# Mutating a minibinder against a Pseudonocardiaceae secreted protein

A loop phenylalanine is the landmark of this site on a putative secreted protein from Pseudonocardiaceae. Beside it runs a helical face of mixed hydrophobic and charged residues, and a 76-residue helical minibinder lies across both. All structures and effects described here come from computational prediction and may not reflect real binding.

Target: MTTLRTALAVVLTSLALLAGANTAQAAINAPAVTDDYLFSKSLAQFSSIRSGSPYADQLDWSSDGCSWSPDNPFGFKFLPACHRHDFGYRNYKRQARFNETSRLRIDDNFKSDLYHQCAGNWACNRTADLYYEAVRKFGAS

Starting binder: QYFSKEIRELFQLMDELVKEAAEKTGNGEDGAEEFLEFLLSEYYDDFLEAVKNGDDEEEMEKLKEKLKEAFEEFIQ

Folding the sequences together gives this model.
């Protein structure tokens, strides 16, 4: 009687551990979430969200930084803007929404993010303009 | 894919010279910013053309030489 009760308690405890959560992540509206993160969040909010990389099975969080340019040229903190720009390109491509119209929108948002990082610094704004022209010239490839 | 090798090398050279300006002038961040402002004031159109035509290796090398000469004059 005692041995059976002890064995049953051990088995039930083990079953509870084996029944650990293997929940599938719910399907999201990936285009709507992408657009929220790109166009409705501040850059600081985007960077915080990106650190957790939510919905990683449905959103592409990968980045190569500022795409072979210095990530933080002259000490200007451009890397977060490059992360969001990569997020826009990669998820729009994944979602079959990448075209010249959407690319322009993502590129304009990139320029806005760079200017925000510049906080009115003239040299930073001119550098941001060069980065913007580079993505306009080469970003479609 | 978004930046040619030549454009990347141009920005890397500019970044290196700006950092070196801080050291060589003895003015720290102010010296670096002054040199960067000088470069952007004098050569922005050249940088813009280099970005737009970033696979023209000969023109890129000419611009890199201009940057090095501008740096040497600046730190005198």

That phenylalanine is Phe74. Residues cited from 64 upward belong to the target, and lower numbers to the binder. Each candidate is compared with the parent sequence, the best design so far.

1. Leu36Met + Glu37Leu + Leu40Ser + Val51Tyr alters the second helix, where Leu36 touches Phe74, Phe76 and Ala123, Glu37 touches Trp122, Leu40 covers Trp122, Ala123 and Arg126, and Val51 meets Glu133 and Ala134. This binder is predicted to stick far worse than the parent. No reliable pose emerges, so lost packing at 40 and crowding at 51 are only suspects.

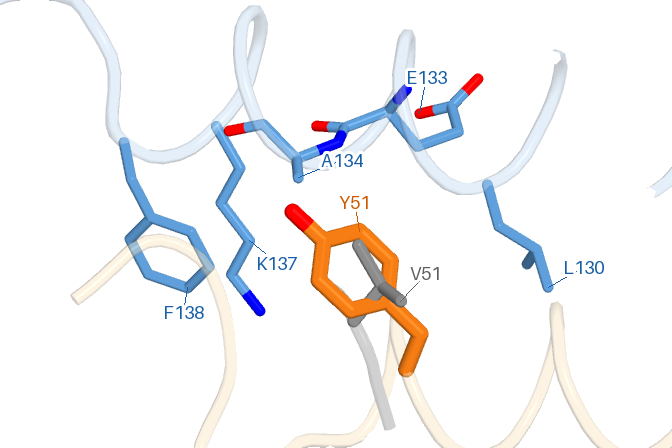
Val51Tyr near Glu133 and Ala134, with the old side chain gray, the new one orange and target residues blue. Throughout, dashed lines are the polar contacts of just the one model drawn; the text follows the consensus of the predictions, so the two can differ.

2. Tyr2Glu + Leu40Ile replaces a loop tyrosine resting on Tyr89 and Gly139, and the leucine over Ala123. Predicted affinity is essentially conserved, and the parent stays. Glu2 sits near the like-charged Asp64, while Ile40 keeps Trp122 and Arg126, suggesting that the tyrosine is dispensable and isoleucine adequate.

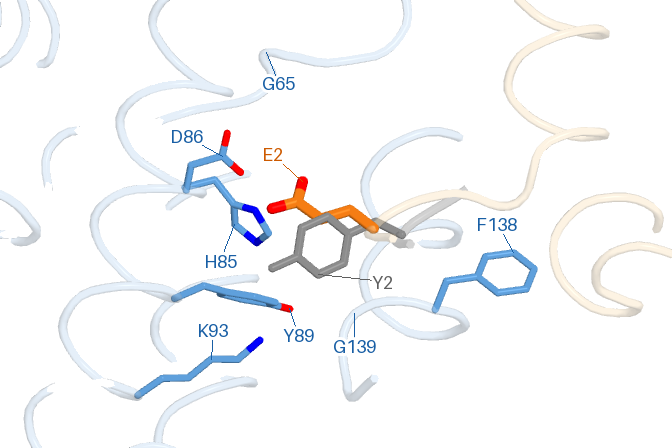
Tyr2Glu near Tyr89 and Gly139.

3. Arg8Gln + Val51Ile + Gly54Pro changes residues that respectively touch Trp68, contact Glu133 and Ala134, and graze Phe138. Predicted affinity goes up, and all three are carried forward. Gln8 keeps Trp68 and hydrogen-bonds to the Ser67 backbone, Ile51 extends to Leu130, and Pro54 settles against Phe138. Any of these additions could be responsible.

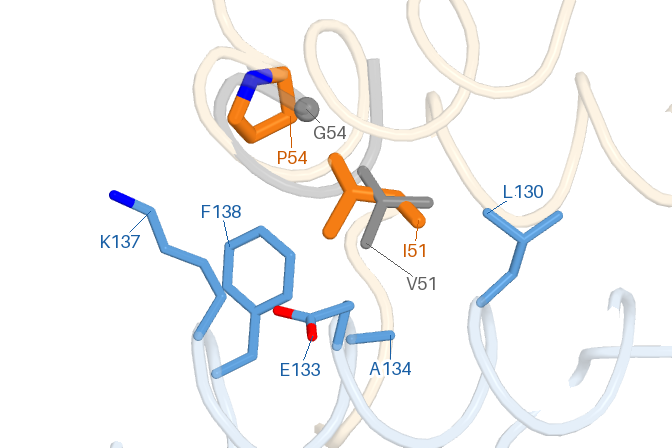
Val51Ile and Gly54Pro near Leu130, Ala134 and Phe138.

4. Phe11Met + Asp15Met + Phe47Leu + Pro54Gly replaces Phe11 on Leu130 and Tyr131, Asp15 hydrogen-bonded to the Phe74 backbone, Phe47 on Leu130, and Pro54 on Phe138. Modelled binding is about the same, so none is kept. Both methionines touch Phe74, Met15 also reaches Pro70 and Pro73, and Leu47 retains Leu130. New packing may offset the lost hydrogen bond and proline contact.

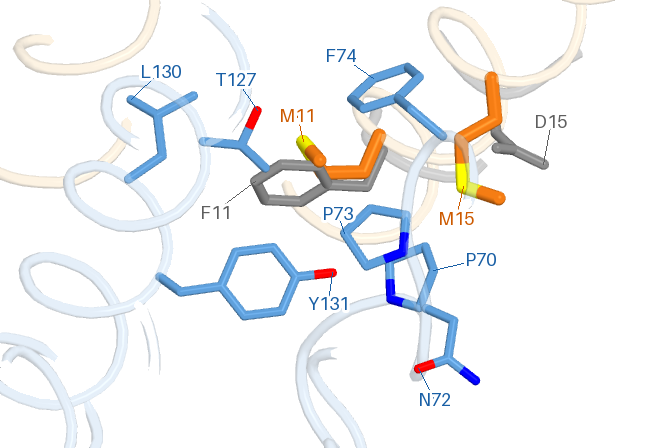
Asp15Met and Phe11Met near Pro70, Phe74 and Leu130.

5. Ile7Met + Glu33Leu + Leu36Val affects Ile7 on Phe138, Glu33 hydrogen-bonded to Asn121, and Leu36 between Phe74, Phe76 and Ala123. This binder is expected to stick worse than the parent. Leu33 finds Phe76, but Met7 has no stable partner, Val36 misses Ala123, and Leu40 loses Arg126. Thinner packing overall is a plausible cause.

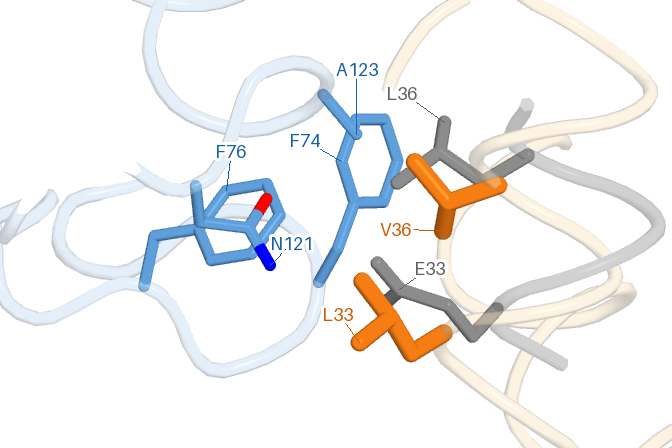
Leu36Val and Glu33Leu near Phe74, Phe76, Asn121 and Ala123.

6. Tyr44Met replaces a ring lying against Arg126, Asp129 and Leu130. Introduced alone, it improves predicted affinity and joins the parent sequence. Met44 keeps Arg126 and Leu130 but leaves Asp129, and Phe3 gains Phe138. A flexible, nonpolar chain probably fits better between the leucine and the arginine's aliphatic stem.

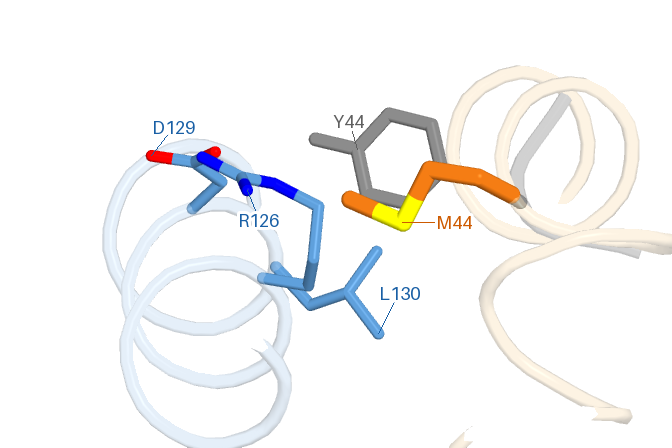
Tyr44Met near Arg126, Asp129 and Leu130.

7. Phe47Tyr adds a hydroxyl to a ring touching Leu130. Computed affinity goes down, and phenylalanine stays. Tyr47 still meets Leu130, while Ile7 loses Phe138. The contacts explain little, though a hydroxyl may be costly in these hydrophobic surroundings.

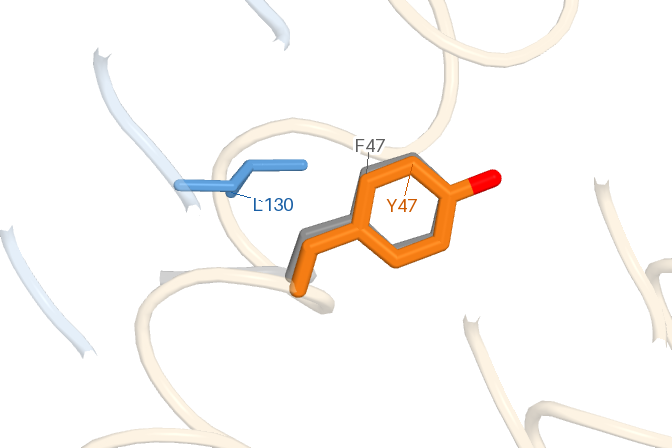
Phe47Tyr beside Leu130.

8. Tyr2Trp + Ser4Lys + Leu36Ile changes two loop residues that skim Phe138, plus the leucine on Phe74, Phe76 and Ala123. Predicted binding is about the same, leaving the parent in place. Trp2 finds no lasting partner, Lys4 lies on Trp68, and Ile36 keeps only Phe74. Either the lysine compensates or position 36 has some latitude.

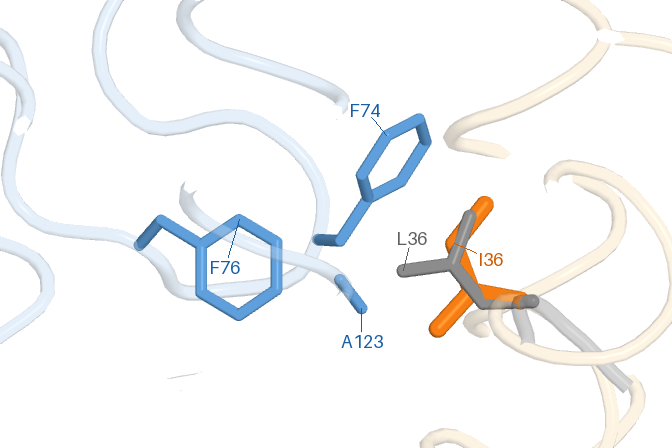
Leu36Ile near Phe74, Phe76 and Ala123.

9. Ser4Ala + Ile7Leu + Leu40Phe + Met44Lys alters two neighbors of Phe138, along with Leu40 on Trp122, Ala123 and Arg126, and Met44 on Arg126 and Leu130. This binder is predicted to stick far worse. Leu7 adds Trp68 and Phe40 trades Ala123 for Leu130, but Lys44 disengages and Leu48 loses Leu130 and Glu133. A positive charge beside Arg126, or a bulky ring at 40, may lift the helix.

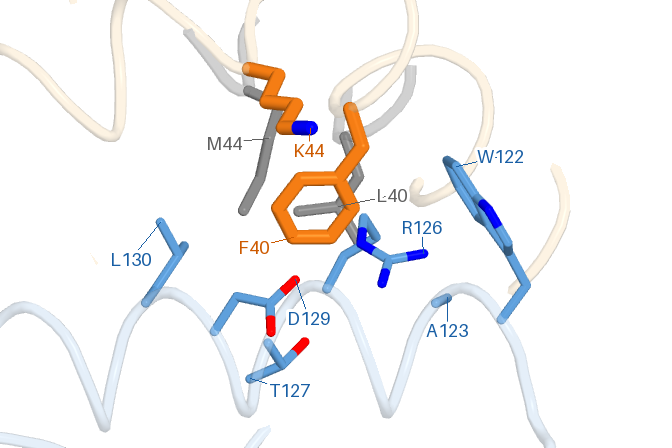
Leu40Phe and Met44Lys near Trp122, Arg126 and Leu130.

10. Val18Tyr + Lys52Glu changes a valine touching Phe74 and a lysine whose backbone hydrogen-bonds to Lys137. The pair improves predicted affinity and is carried forward. Tyr18 both lies against Phe74 and hydrogen-bonds to its backbone, an attractive explanation. Glu52 keeps the backbone bond and removes a positive charge near Lys137, although it approaches the like-charged Glu133. Ile51 also gains Lys137.

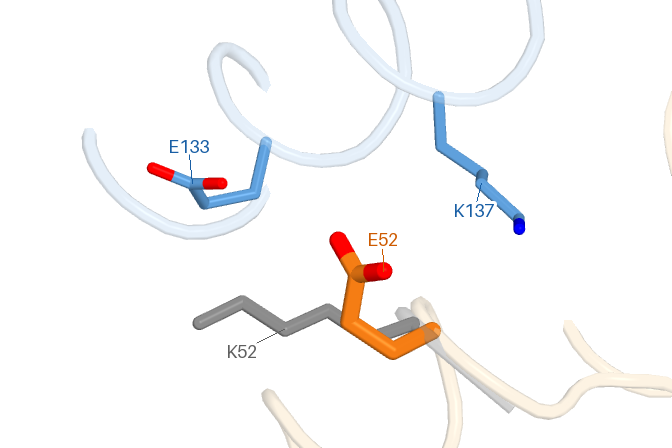
Lys52Glu near Glu133 and Lys137.

11. Gln1Lys + Phe11Ser + Tyr18Asn + Leu40Val replaces Gln1, backbone-bonded to Ser141, and Phe11, on Ser69, Pro70, Leu130 and Tyr131, as well as Tyr18 on Phe74 and Leu40 on the Trp122 patch. Predicted affinity drops steeply, and the pose shifts. Lys1 forms a salt bridge with Asp71, but Ser11 only brushes Pro70, Asn18 loses Phe74, and Val40 retains just Arg126. Shrinking several hydrophobic side chains together probably unseats the binder.

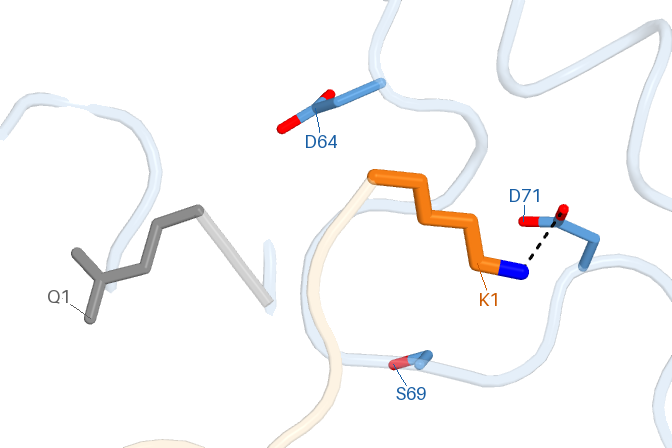
Gln1Lys near Asp64, Ser69 and Asp71, with the old binder laid onto the new pose.

12. Tyr18Met exchanges the side chain that both contacts and hydrogen-bonds to Phe74. Modelled binding is weaker, so tyrosine stays. Met18 still touches Phe74 but cannot donate that bond, and Asp15 loses its own bond to the same residue. Hydrophobic contact alone appears to be a poor substitute here.

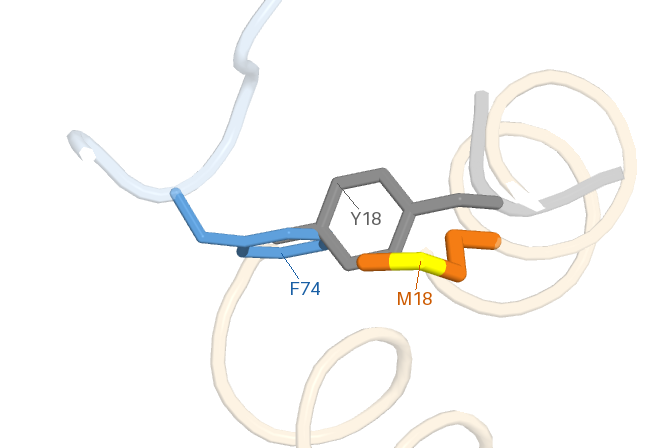
Tyr18Met beside Phe74.

13. Asp15Glu lengthens an acid that touches Pro70 and hydrogen-bonds to the Phe74 backbone. This binder is expected to stick about as well as the parent, which stays. Glu15 preserves the bond and leans on Phe74 instead of Pro70, apparently an even exchange.

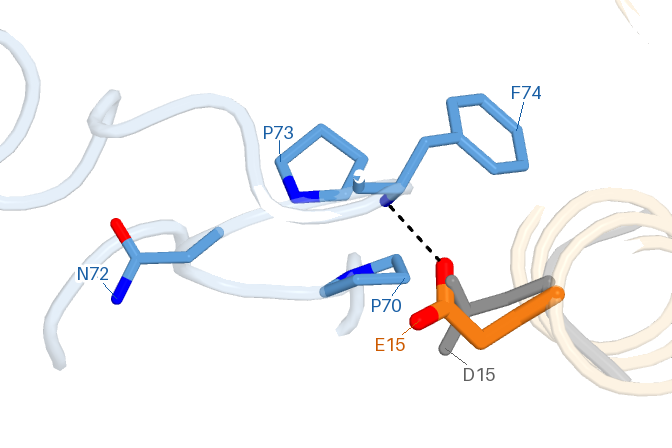
Asp15Glu near Pro70 and Phe74.

14. Asp15Glu + Ala22Gly + Glu29Pro combines that change with two at positions lacking persistent target contact. Predicted affinity is roughly conserved, and nothing is adopted. Glu15 behaves as before, while Gly22 and Pro29 remain off the interface, which may explain why these poor helix formers are tolerated.

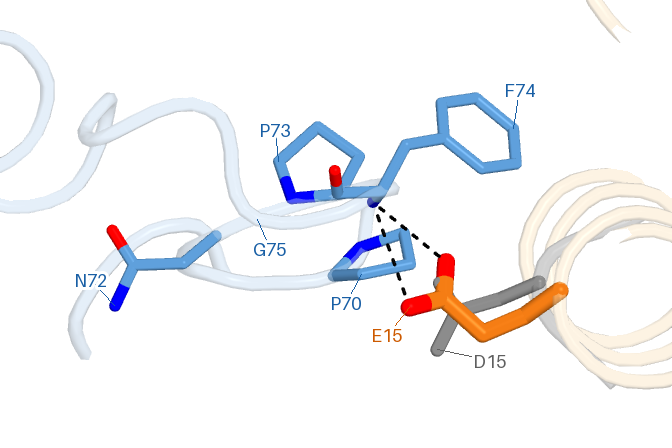
Asp15Glu near Pro70, Phe74 and Gly75.

15. Gln1Asn + Ser4Trp + Tyr18Met changes the binder's contacts with Ser141, Phe138 and Phe74, respectively. Computed affinity goes down. Trp4 spreads over Trp68, Ala134 and Phe138, but Asn1 disengages and Met18 again lacks the hydrogen bond. Since Tyr18Met is unfavorable by itself, it could account for the decline.

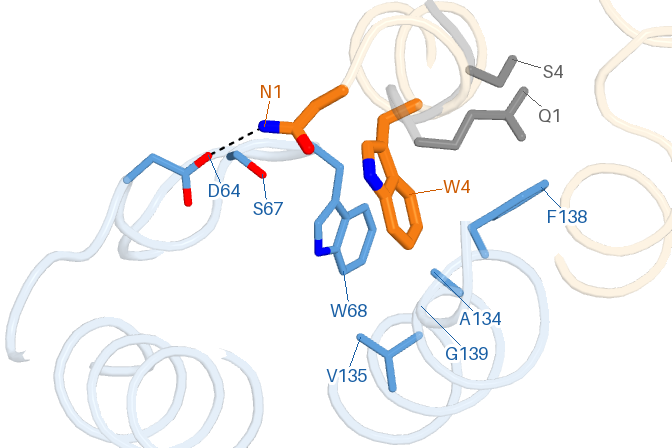
Ser4Trp and Gln1Asn near Trp68, Ala134 and Phe138.

16. Phe11Gly removes the ring spanning Ser69, Pro70, Leu130 and Tyr131. Predicted binding is about the same, and the parent is retained. Gly11 scarcely reaches Pro70, and Ile51 gains Phe138 as Ser4 and Ile7 lose it. The contacts do not explain this tolerance. Even the Tyr18 hydrogen bond disappears, so that bond may be only part of the tyrosine's value.

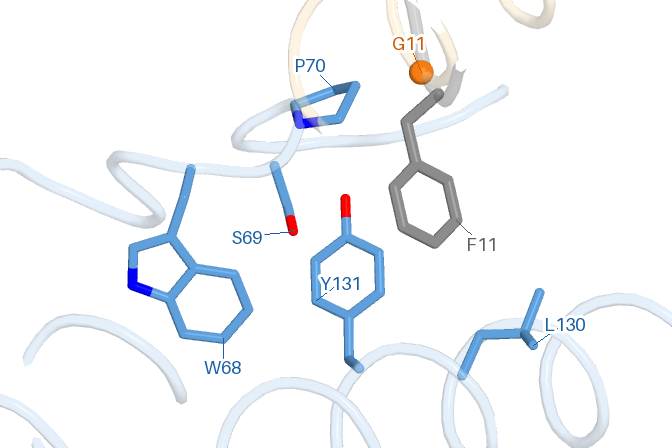
Phe11Gly near Pro70, Leu130 and Tyr131.

17. Ser41Glu extends a second-helix residue that grazes Trp122. This binder is predicted to stick about as well as the parent, so serine stays. Glu41 now rests on Trp122, but this probably peripheral contact seems to add little.

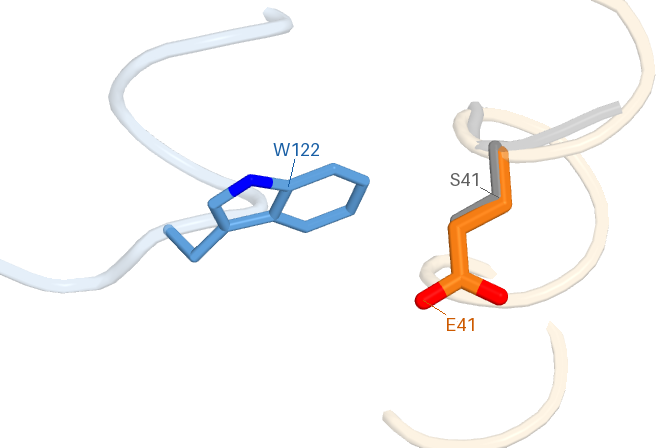
Ser41Glu beside Trp122.

18. Asp15Glu + Glu33Met + Asp56Asn + Met60Ile changes Asp15 at Pro70 and Phe74, Glu33 bonded to Asn121, and two residues away from the interface. Predicted affinity is improved, and all four are kept. Glu15 touches both Pro70 and Phe74 with its hydrogen bond intact, Met33 lies on Phe76, and Pro54 gains Lys137. Asp15Glu alone is neutral, so Met33 is a plausible contributor, but it is never isolated, and leucine reaches Phe76 in an unfavorable candidate.

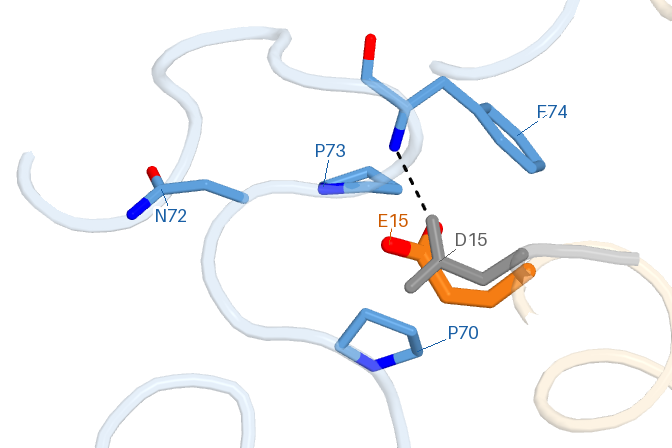
Asp15Glu near Pro70, Pro73 and Phe74.

Candidate 18 is the best design overall, with a confidently modelled interface and predicted binding far stronger than the starting binder's.

Final binder: QYFSKEIQELFQLMEELYKEAAEKTGNGEDGAMEFLEFLLSEYMDDFLEAIENPDNEEEIEKLKEKLKEAFEEFIQ

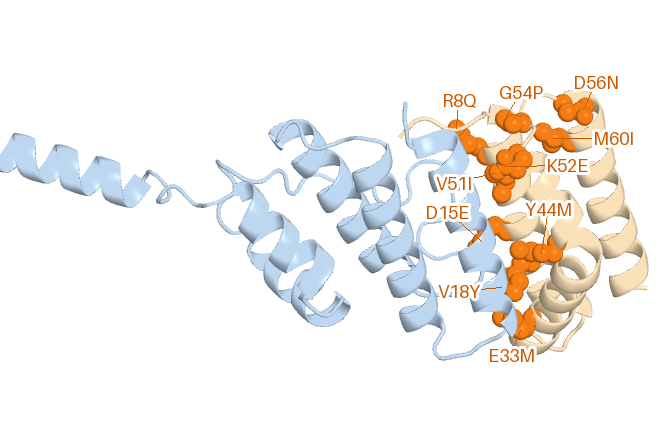
The final complex, with the target pale blue, the binder pale orange and side chains differing from the start as orange spheres.

The predictions favor a binder that surrounds the target's Phe74, using Met14 and Leu36 for hydrophobic contact, and tyrosine at 18 and either acid at 15 for packing and backbone hydrogen bonds. Along the target's helical face they favor medium-sized nonpolar side chains: leucine or isoleucine at 40 against Trp122 and Arg126, methionine at 44, and Phe47, Leu48 and Ile51 around Leu130. Gln8 on Trp68, Met33 on Phe76, Glu52 by Lys137 and Pro54 on Phe138 belong to favorable combinations, though their individual worth is unresolved. Positions 2, 11 and 41 look permissive.

The clearest things to avoid are methionine in place of Tyr18, a hydroxyl on Phe47 and a return to tyrosine at 44. Lysine at 44, tyrosine at 51 and small or aromatic residues at 40 are also suspect, although they appear only alongside other mutations.